# Designing a minibinder for the bacterial ribonuclease P protein

The target is the protein component of bacterial ribonuclease P.

Target sequence: MLPKAKRLNLSKDFKFVASGVKINTHNFKVMYKFKGEEEPLVGVAISKQNFKKAVDRNRAKRLCFEVLKKIYPSLKRGLNLVIMPRAQILQGSTDDLSLELGKINDIHKTD

Starting binder sequence: DNFEIDTEKYEDGSIATYYIGRYESKNGRKVYVMGVKDSNGKINLYVSYEDDDDDDDDDDDEELEKAIDEMAEKLLKLANQ

Structure prediction before any mutation:
Amino acid sequence: MLPKAKRLNLSKDFKFVASGVKINTHNFKVMYKFKGEEEPLVGVAISKQNFKKAVDRNRAKRLCFEVLKKIYPSLKRGLNLVIMPRAQILQGSTDDLSLELGKINDIHKTD
Amino acid sequence: DNFEIDTEKYEDGSIATYYIGRYESKNGRKVYVMGVKDSNGKINLYVSYEDDDDDDDDDDDEELEKAIDEMAEKLLKLANQ
Repeated sequence: MLPKAKRLNLSKDFKFVASGVKINTHNFKVMYKFKGEEEPLVGVAISKQNFKKAVDRNRAKRLCFEVLKKIYPSLKRGLNLVIMPRAQILQGSTDDLSLELGKINDIHKTD
Repeated sequence: DNFEIDTEKYEDGSIATYYIGRYESKNGRKVYVMGVKDSNGKINLYVSYEDDDDDDDDDDDEELEKAIDEMAEKLLKLANQ
């Protein structure tokens, strides 16, 4: 699981990140904003309206953090990133979801 | 349950009102219910869990779910006033 030190505190940081760039992808709503040059911080916000069952929210949360763990090494310094999964991610694979977020060029280090 | 409420006007002219409710269980597990009301009055609700331990042996899962549902209901009533 991704360490707590690499995660946003959404009770404090959600508004800040939501004022940044918003991108819609097939499986996610994505918000990000840069601040400083510190290590990337990431968070997950689960729509209560799209994930009405607690078991589905917990599954969505777990899948999202697995995806974030996989892409974390490629993220730019200073990034504050929140991903918000759509309901269909429960049928997706970690590899496909990671590739999807990998296509957001602005959040990843250049090769 | 009291919500932290804040309205922001952003540089692009958009306006959003944020509602943040916090709950801590008997076992110290923390959850957040967050609402965002946009300029059109649409309210989106999100849940965030501070504890990332996926072990299901905790005996406060029902407590947390009840709190999430109650906070969400109260948030919607407050935001629709």

All structures here are computer models, and all binding outcomes are predictions drawn from them, not measurements.

## 1. E65R

Would E65R tighten or loosen the predicted grip on the target?

Neither, likely. In the binder's helix, Glu65 rests against target Ala54 and forms a salt bridge with target Arg57. Arginine keeps only the Ala54 contact, so that bridge seems dispensable here. The starting design remains the running best.

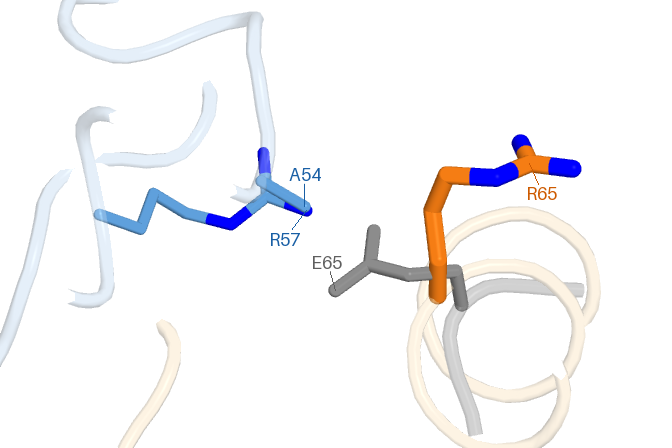
E65R near target Ala54 and Arg57, with the old side chain in gray, the new one in orange and target residues in blue. These views use one predicted model apiece and draw its polar contacts as dashes; the description keeps to bonds found in a majority of the models.

## 2. D69E

Does D69E make the modeled binder stickier to the target?

No, about equally sticky. Either acid at this helix position pairs with target Lys48. Elsewhere, binder Val47 reaches target Arg57, while binder Asp54 loses its salt bridges to target Lys61 and Arg62. The edit is not kept.

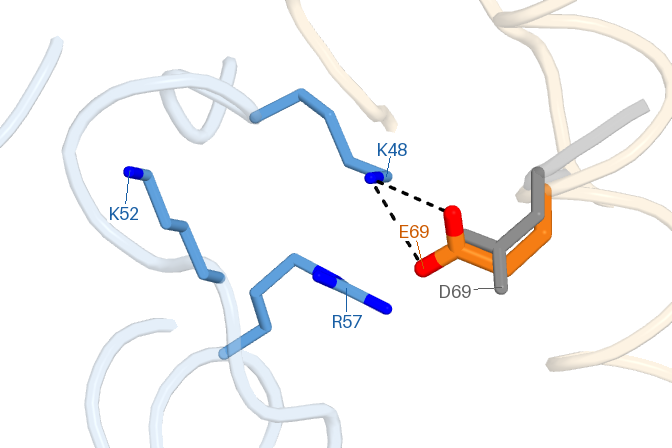
D69E with target Lys48, Lys52 and Arg57.

## 3. D52E and A72M

Is the variant with D52E and A72M predicted to bind more strongly or weakly than the running best?

Far more weakly. In the binder's acidic loop, Glu52 touches target Met1, Arg7 and Phe65 but lacks the salt bridge Asp52 made with Arg7. Helix residue 72 still meets target Lys48, while binder Leu45 loses hold of target Gln49. Neither edit can be blamed alone, and both are dropped.

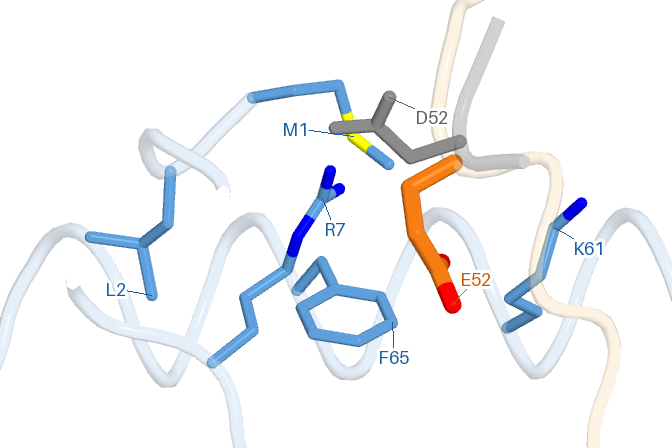
D52E with target Met1, Leu2, Arg7, Lys61 and Phe65.

## 4. L45D

After L45D, does predicted binding go down?

Yes, it goes down. Leu45, in the binder's fourth strand, hydrogen-bonds through its backbone to target Lys48 and Gln49 and lies against Gln49. Aspartate retains only a hydrogen bond to Gln49, and binder Ile43 lets go of that residue. Aspartate is a poor strand former and probably disturbs the pairing, so leucine stays.

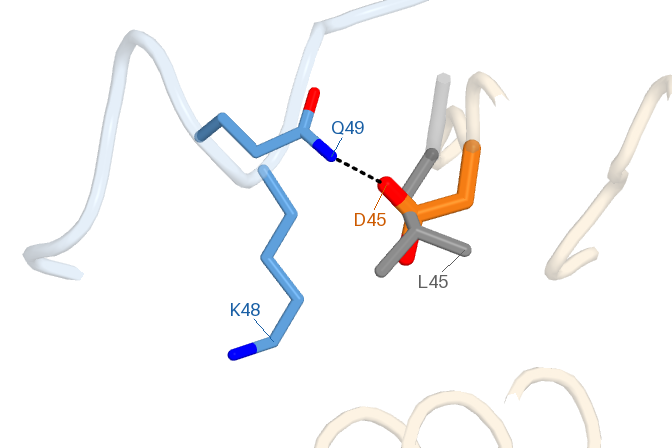
L45D beside target Lys48 and Gln49.

## 5. D60L

True or false: relative to the running best, D60L would favor binding in the model.

True. Asp60, in the binder's loop, has no lasting contact, whereas leucine settles against target Ala54, Val55 and Asn58. Binder Glu65 gains a hydrogen bond to target Asn58, and binder Asp69 a salt bridge to target Arg57. Covering this partly nonpolar patch seems to outweigh the loss of binder Asp54's salt bridges. This becomes the running best.

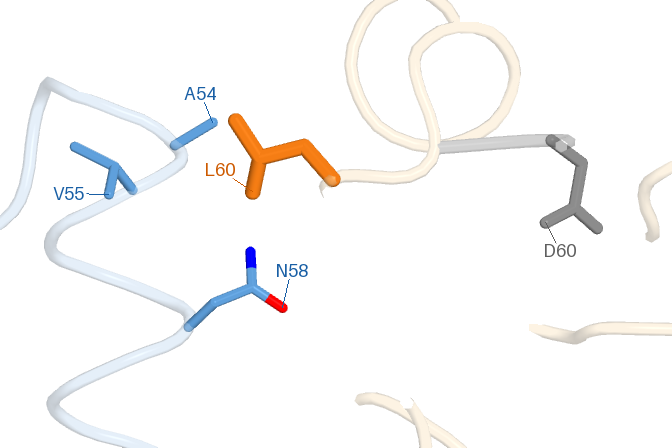
D60L by target Ala54, Val55 and Asn58, with the old binder overlaid on the new pose.

## 6. D56L

What happens to predicted affinity when D56L is introduced?

It holds steady. Binder loop residue Asp56 only grazes target Arg62, and leucine finds no lasting partner. A nonpolar side chain presumably needs a surface to cover before it helps. The edit is set aside.

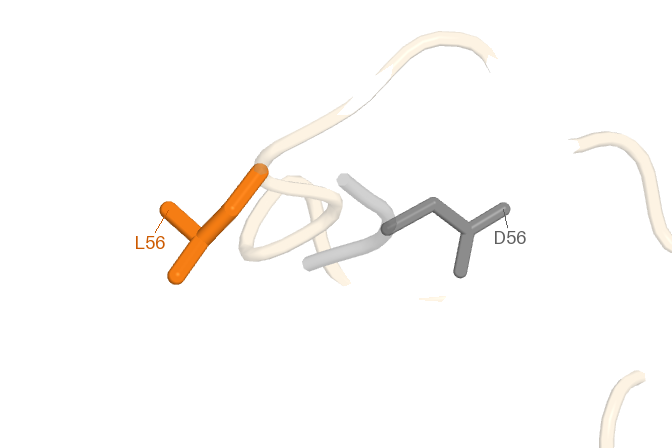
D56L, with the old binder overlaid on the new pose and no target residue near enough to draw.

## 7. Y18F

Would Y18F tighten or loosen the modeled grip?

Probably neither. Both rings, on the binder's second strand, lie against target Phe14, Lys15 and Ala18, suggesting that the hydroxyl adds little. Tyr18 stays.

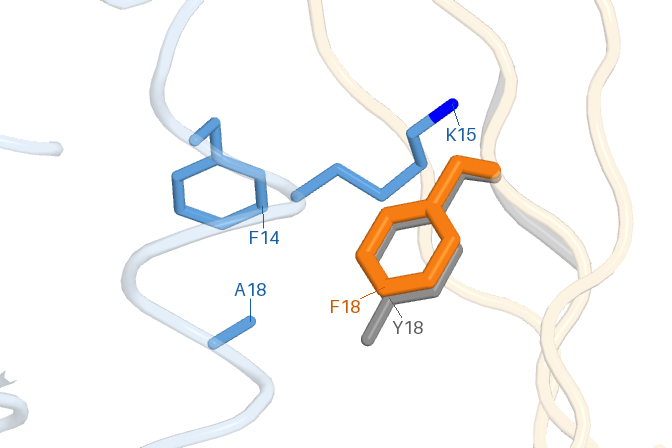
Y18F against target Phe14, Lys15 and Ala18.

## 8. D57E

Is the binder expected to be stickier with D57E?

No, about as sticky as before. Binder loop residue Asp57 hydrogen-bonds through its backbone to target Arg62, while glutamate holds no contact. Losing that bond appears to cost little, and the running best is unchanged.

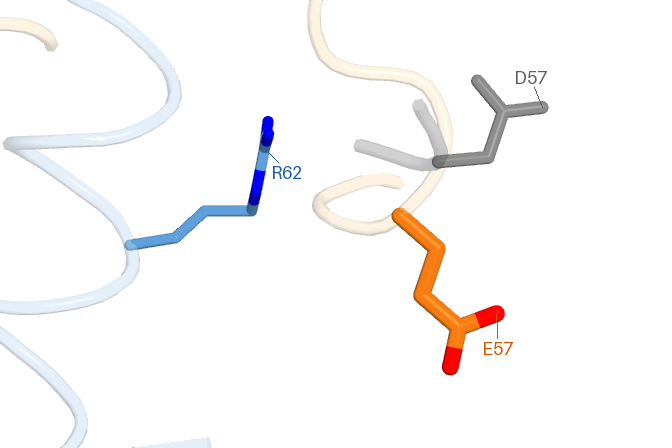
D57E near target Arg62.

## 9. D55W

Is the D55W variant a stronger or weaker predicted binder than the running best?

Weaker. Asp55, in the binder's loop, just brushes target Met1. Trp55 makes a backbone hydrogen bond to target Arg62, but its ring finds nothing to cover. Despite some new contacts elsewhere, the binder's helix loses links to target Lys48, Arg57 and Asn58. Giving up an acid near a basic surface for an unused ring may be the cost. The edit is dropped.

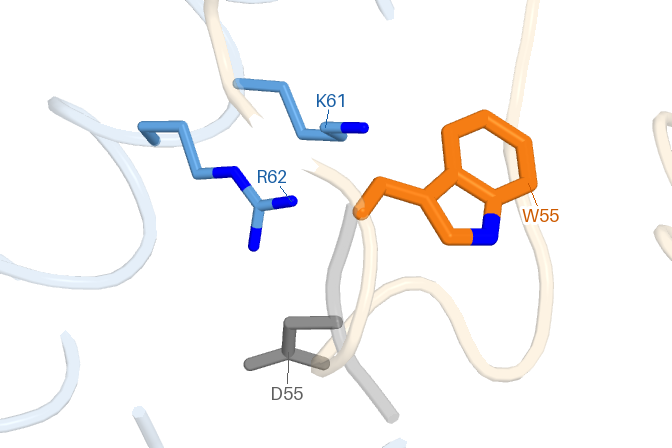
D55W near target Lys61 and Arg62, with the old binder overlaid on the new pose.

## 10. L45I and D51N

With L45I and D51N together, does computed binding drop?

No, it stays level. Binder Ile45 preserves the strand's backbone bonds to target Lys48 and Gln49, as suits a good strand former, and now leans on Lys48. Loop residue 51 is marginal to the interface before and after. Binder Glu50 loses its salt bridge to target Lys4, while binder Glu8 nestles against target Lys15. Neither edit is carried forward.

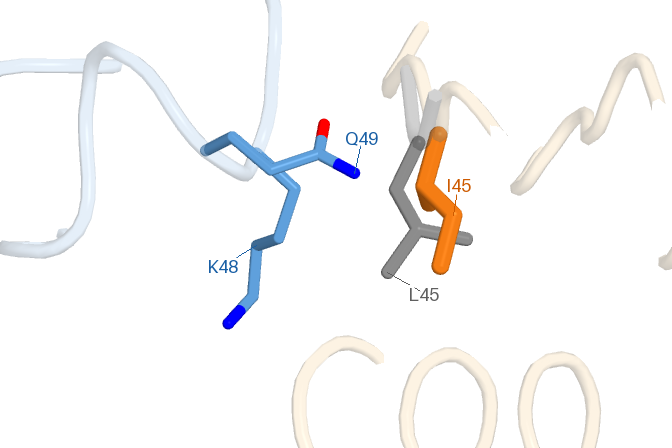
L45I beside target Lys48 and Gln49.

## 11. D55F

True or false: the model would favor D55F over the running best.

False; it would disfavor binding. Phenylalanine loses even Asp55's faint contact with target Met1, and binder Asp69 parts from target Arg57. As with tryptophan, an aromatic ring seems to find no home at this loop position. Asp55 stays.

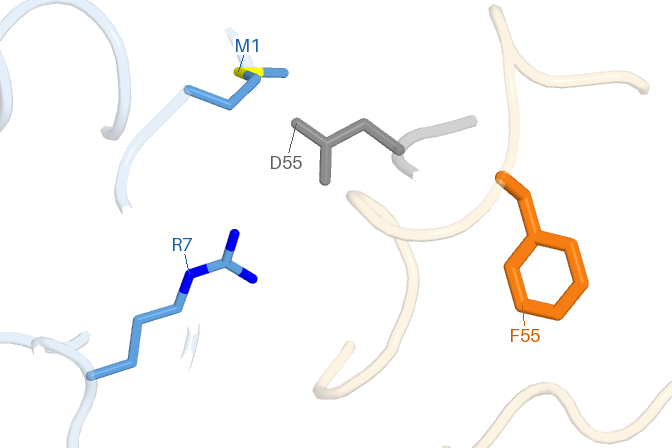
D55F with target Met1 and Arg7.

## 12. E50D

What does E50D do to predicted affinity?

Affinity rises. Glu50, just past the binder's fourth strand, forms a salt bridge with target Lys4, which the shorter aspartate only skims. Binder Glu8 gains close contact with target Lys15, but binder Asp69 loses its bridge to target Arg57. These contacts do not explain the gain. E50D joins D60L in the running best.

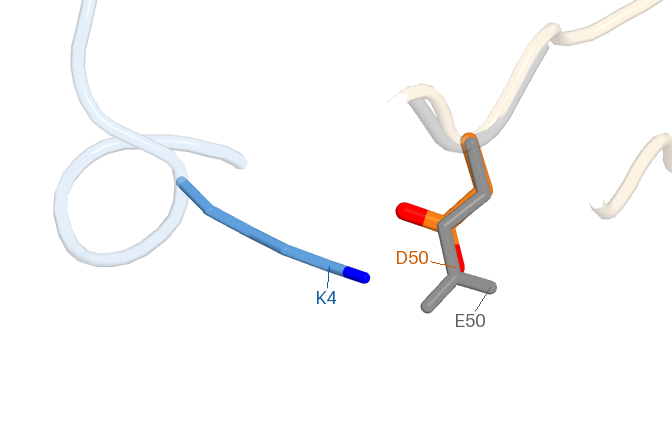
E50D near target Lys4.

## 13. I20L and L60A

Would I20L with L60A tighten or loosen the predicted grip?

Loosen it. On the binder's second strand, Leu20 meets target Ser11 as isoleucine did, though binder Arg22 loses its side-chain hold there. Ala60 scarcely reaches target Ala54 and Asn58 and leaves Val55, and binder Glu65 loses its bond to Asn58. Uncovering that patch is a plausible cause, but the edits are not tested separately. Both are dropped.

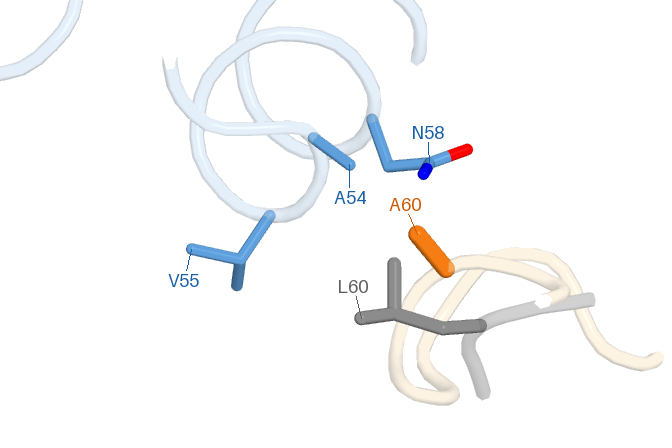
L60A by target Ala54, Val55 and Asn58.

## 14. Y10N

Does Y10N make the binder stickier in the model?

No, less sticky. Residue 10, on the binder's first strand, still touches target Ser19, and binder Glu11 gains contacts with target Ser19, Gly20 and Lys33. Binder Glu8, however, separates from target Lys15. The tyrosine ring may help seat this edge of the sheet, and it stays.

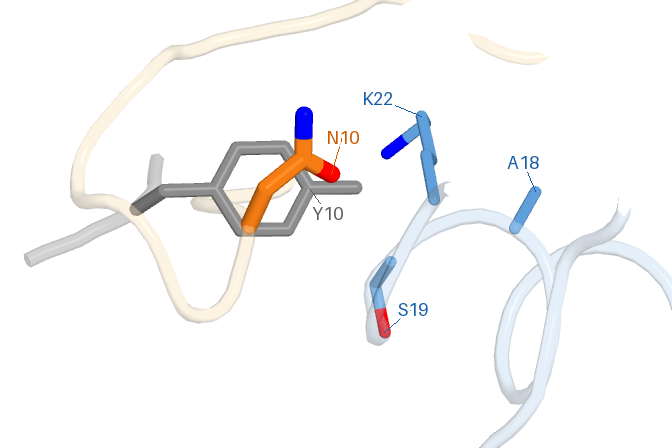
Y10N with target Ala18, Ser19 and Lys22, the old binder overlaid on the new pose.

## 15. E8N

Is the E8N variant expected to bind more strongly or weakly than the running best?

More weakly. Glu8, on the binder's first strand, lies along target Lys15 and forms a salt bridge with it. Asparagine offers only a hydrogen bond to that residue's backbone. Its shorter side chain may suit the strand less well, and the edit is dropped.

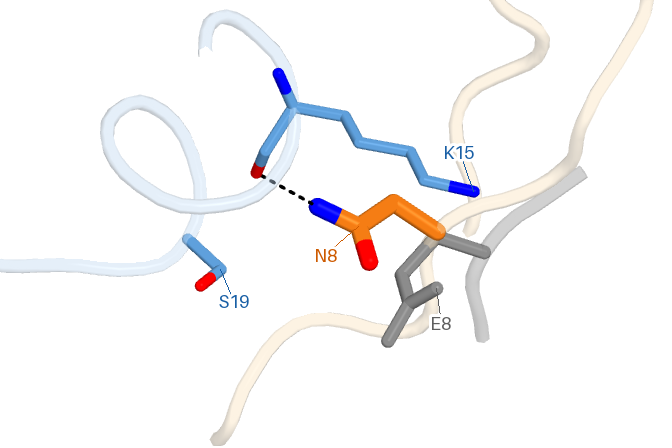
E8N near target Lys15 and Ser19.

## 16. L45Y and E65G

Does predicted binding go down after L45Y and E65G?

Yes, a long way. Binder Tyr45 touches target Lys48 and Gln49 but lacks leucine's backbone bonds. Gly65 gives up the helix's contacts with target Ala54, Arg57 and Asn58, although binder Asp59 steps in at Ala54 and Arg57. Broken strand pairing and a helix loosened by glycine could both contribute. Neither edit is kept.

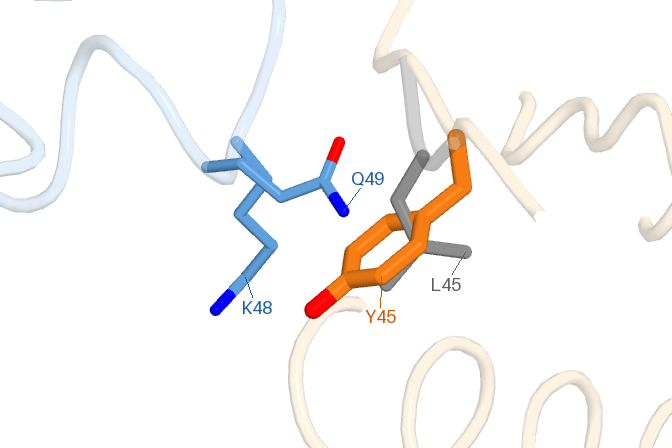
L45Y beside target Lys48 and Gln49.

## 17. E8K

True or false: E8K would favor modeled binding relative to the running best.

False; binding would be about the same. Binder Lys8 leaves target Lys15 and only brushes target Ser19, while binder Asp69 regains its bridge to target Arg57. Since reversing the charge is tolerated, the lost salt bridge alone cannot explain the asparagine result. Glu8 stays.

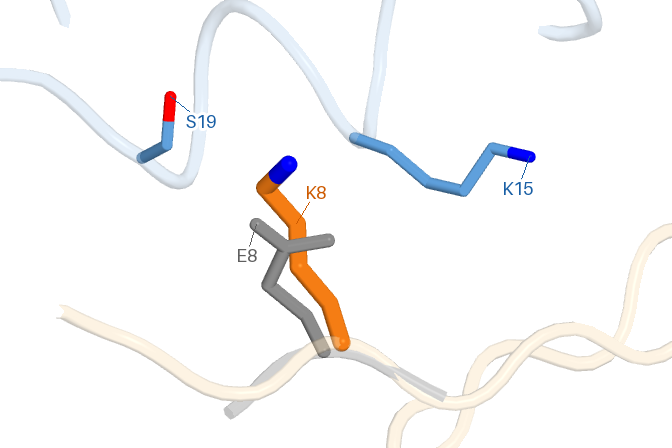
E8K near target Lys15 and Ser19.

## 18. M34I and D57L

What happens to predicted affinity when M34I and D57L are introduced?

It rises. On the binder's third strand, Ile34 covers target Leu10 and Phe14 as methionine did. Loop residue 57, until now only skimming target Asn58 and Lys61, lies against target Met1 and Arg62 as leucine and hydrogen-bonds to Arg62 through its backbone. Binder Tyr32 and Asp53 reach target Asn9 and Pro3, respectively, though binder Arg29 nears the like-charged target Lys61. Extra nonpolar contact may help, but neither edit can claim the gain alone. Both are kept.

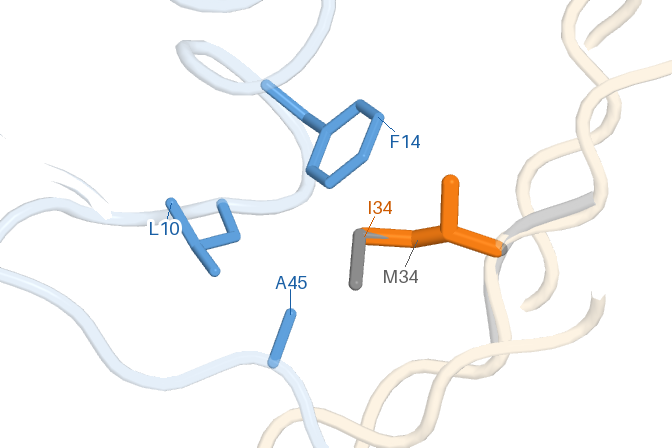
M34I with target Leu10, Phe14 and Ala45.

## The overall best design

The best design carries M34I, E50D, D57L and D60L. It is predicted to bind far better than the start, with a confidently modeled interface.

Final sequence: DNFEIDTEKYEDGSIATYYIGRYESKNGRKVYVIGVKDSNGKINLYVSYDDDDDDDLDDLDEELEKAIDEMAEKLLKLANQ

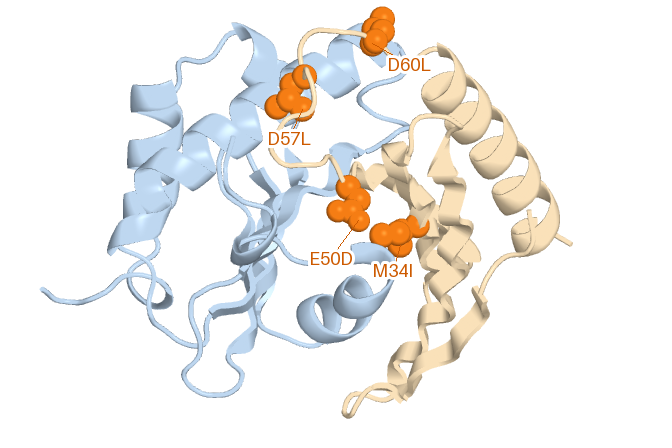
The final complex, with the target in pale blue, the binder in pale orange and side chains that differ from the start as orange spheres.

## What does this target want from a binder?

The predictions favor a binder strand paired with the target's backbone, through Val47 to target Ile46 and Leu45 to target Lys48. Leucine or isoleucine suits position 45, while designs with aspartate or tyrosine there lose that pairing.

They also favor nonpolar cover for target Leu10 and Phe14, supplied by binder Tyr18, Ile34, Val36 and Tyr46. Phenylalanine serves equally at 18, and Tyr10 is preferred to asparagine beside target Ser19.

In the loop, the models favor leucine where it has a surface to cover: at 60, over target Ala54 and Asn58, and possibly at 57, against target Met1 and Arg62. Acids complement the surrounding basic surface. In the final model, binder Asp50 to Asp53 and Asp58 pair with target Lys4, Arg7, Lys61 and Arg62, and binder Glu65 and Asp69 with target Arg57 and Lys48. Individual salt bridges often appear expendable.

The predictions argue against aromatic rings at binder position 55 and asparagine at 8, and against the combinations D52E with A72M, I20L with L60A, and L45Y with E65G.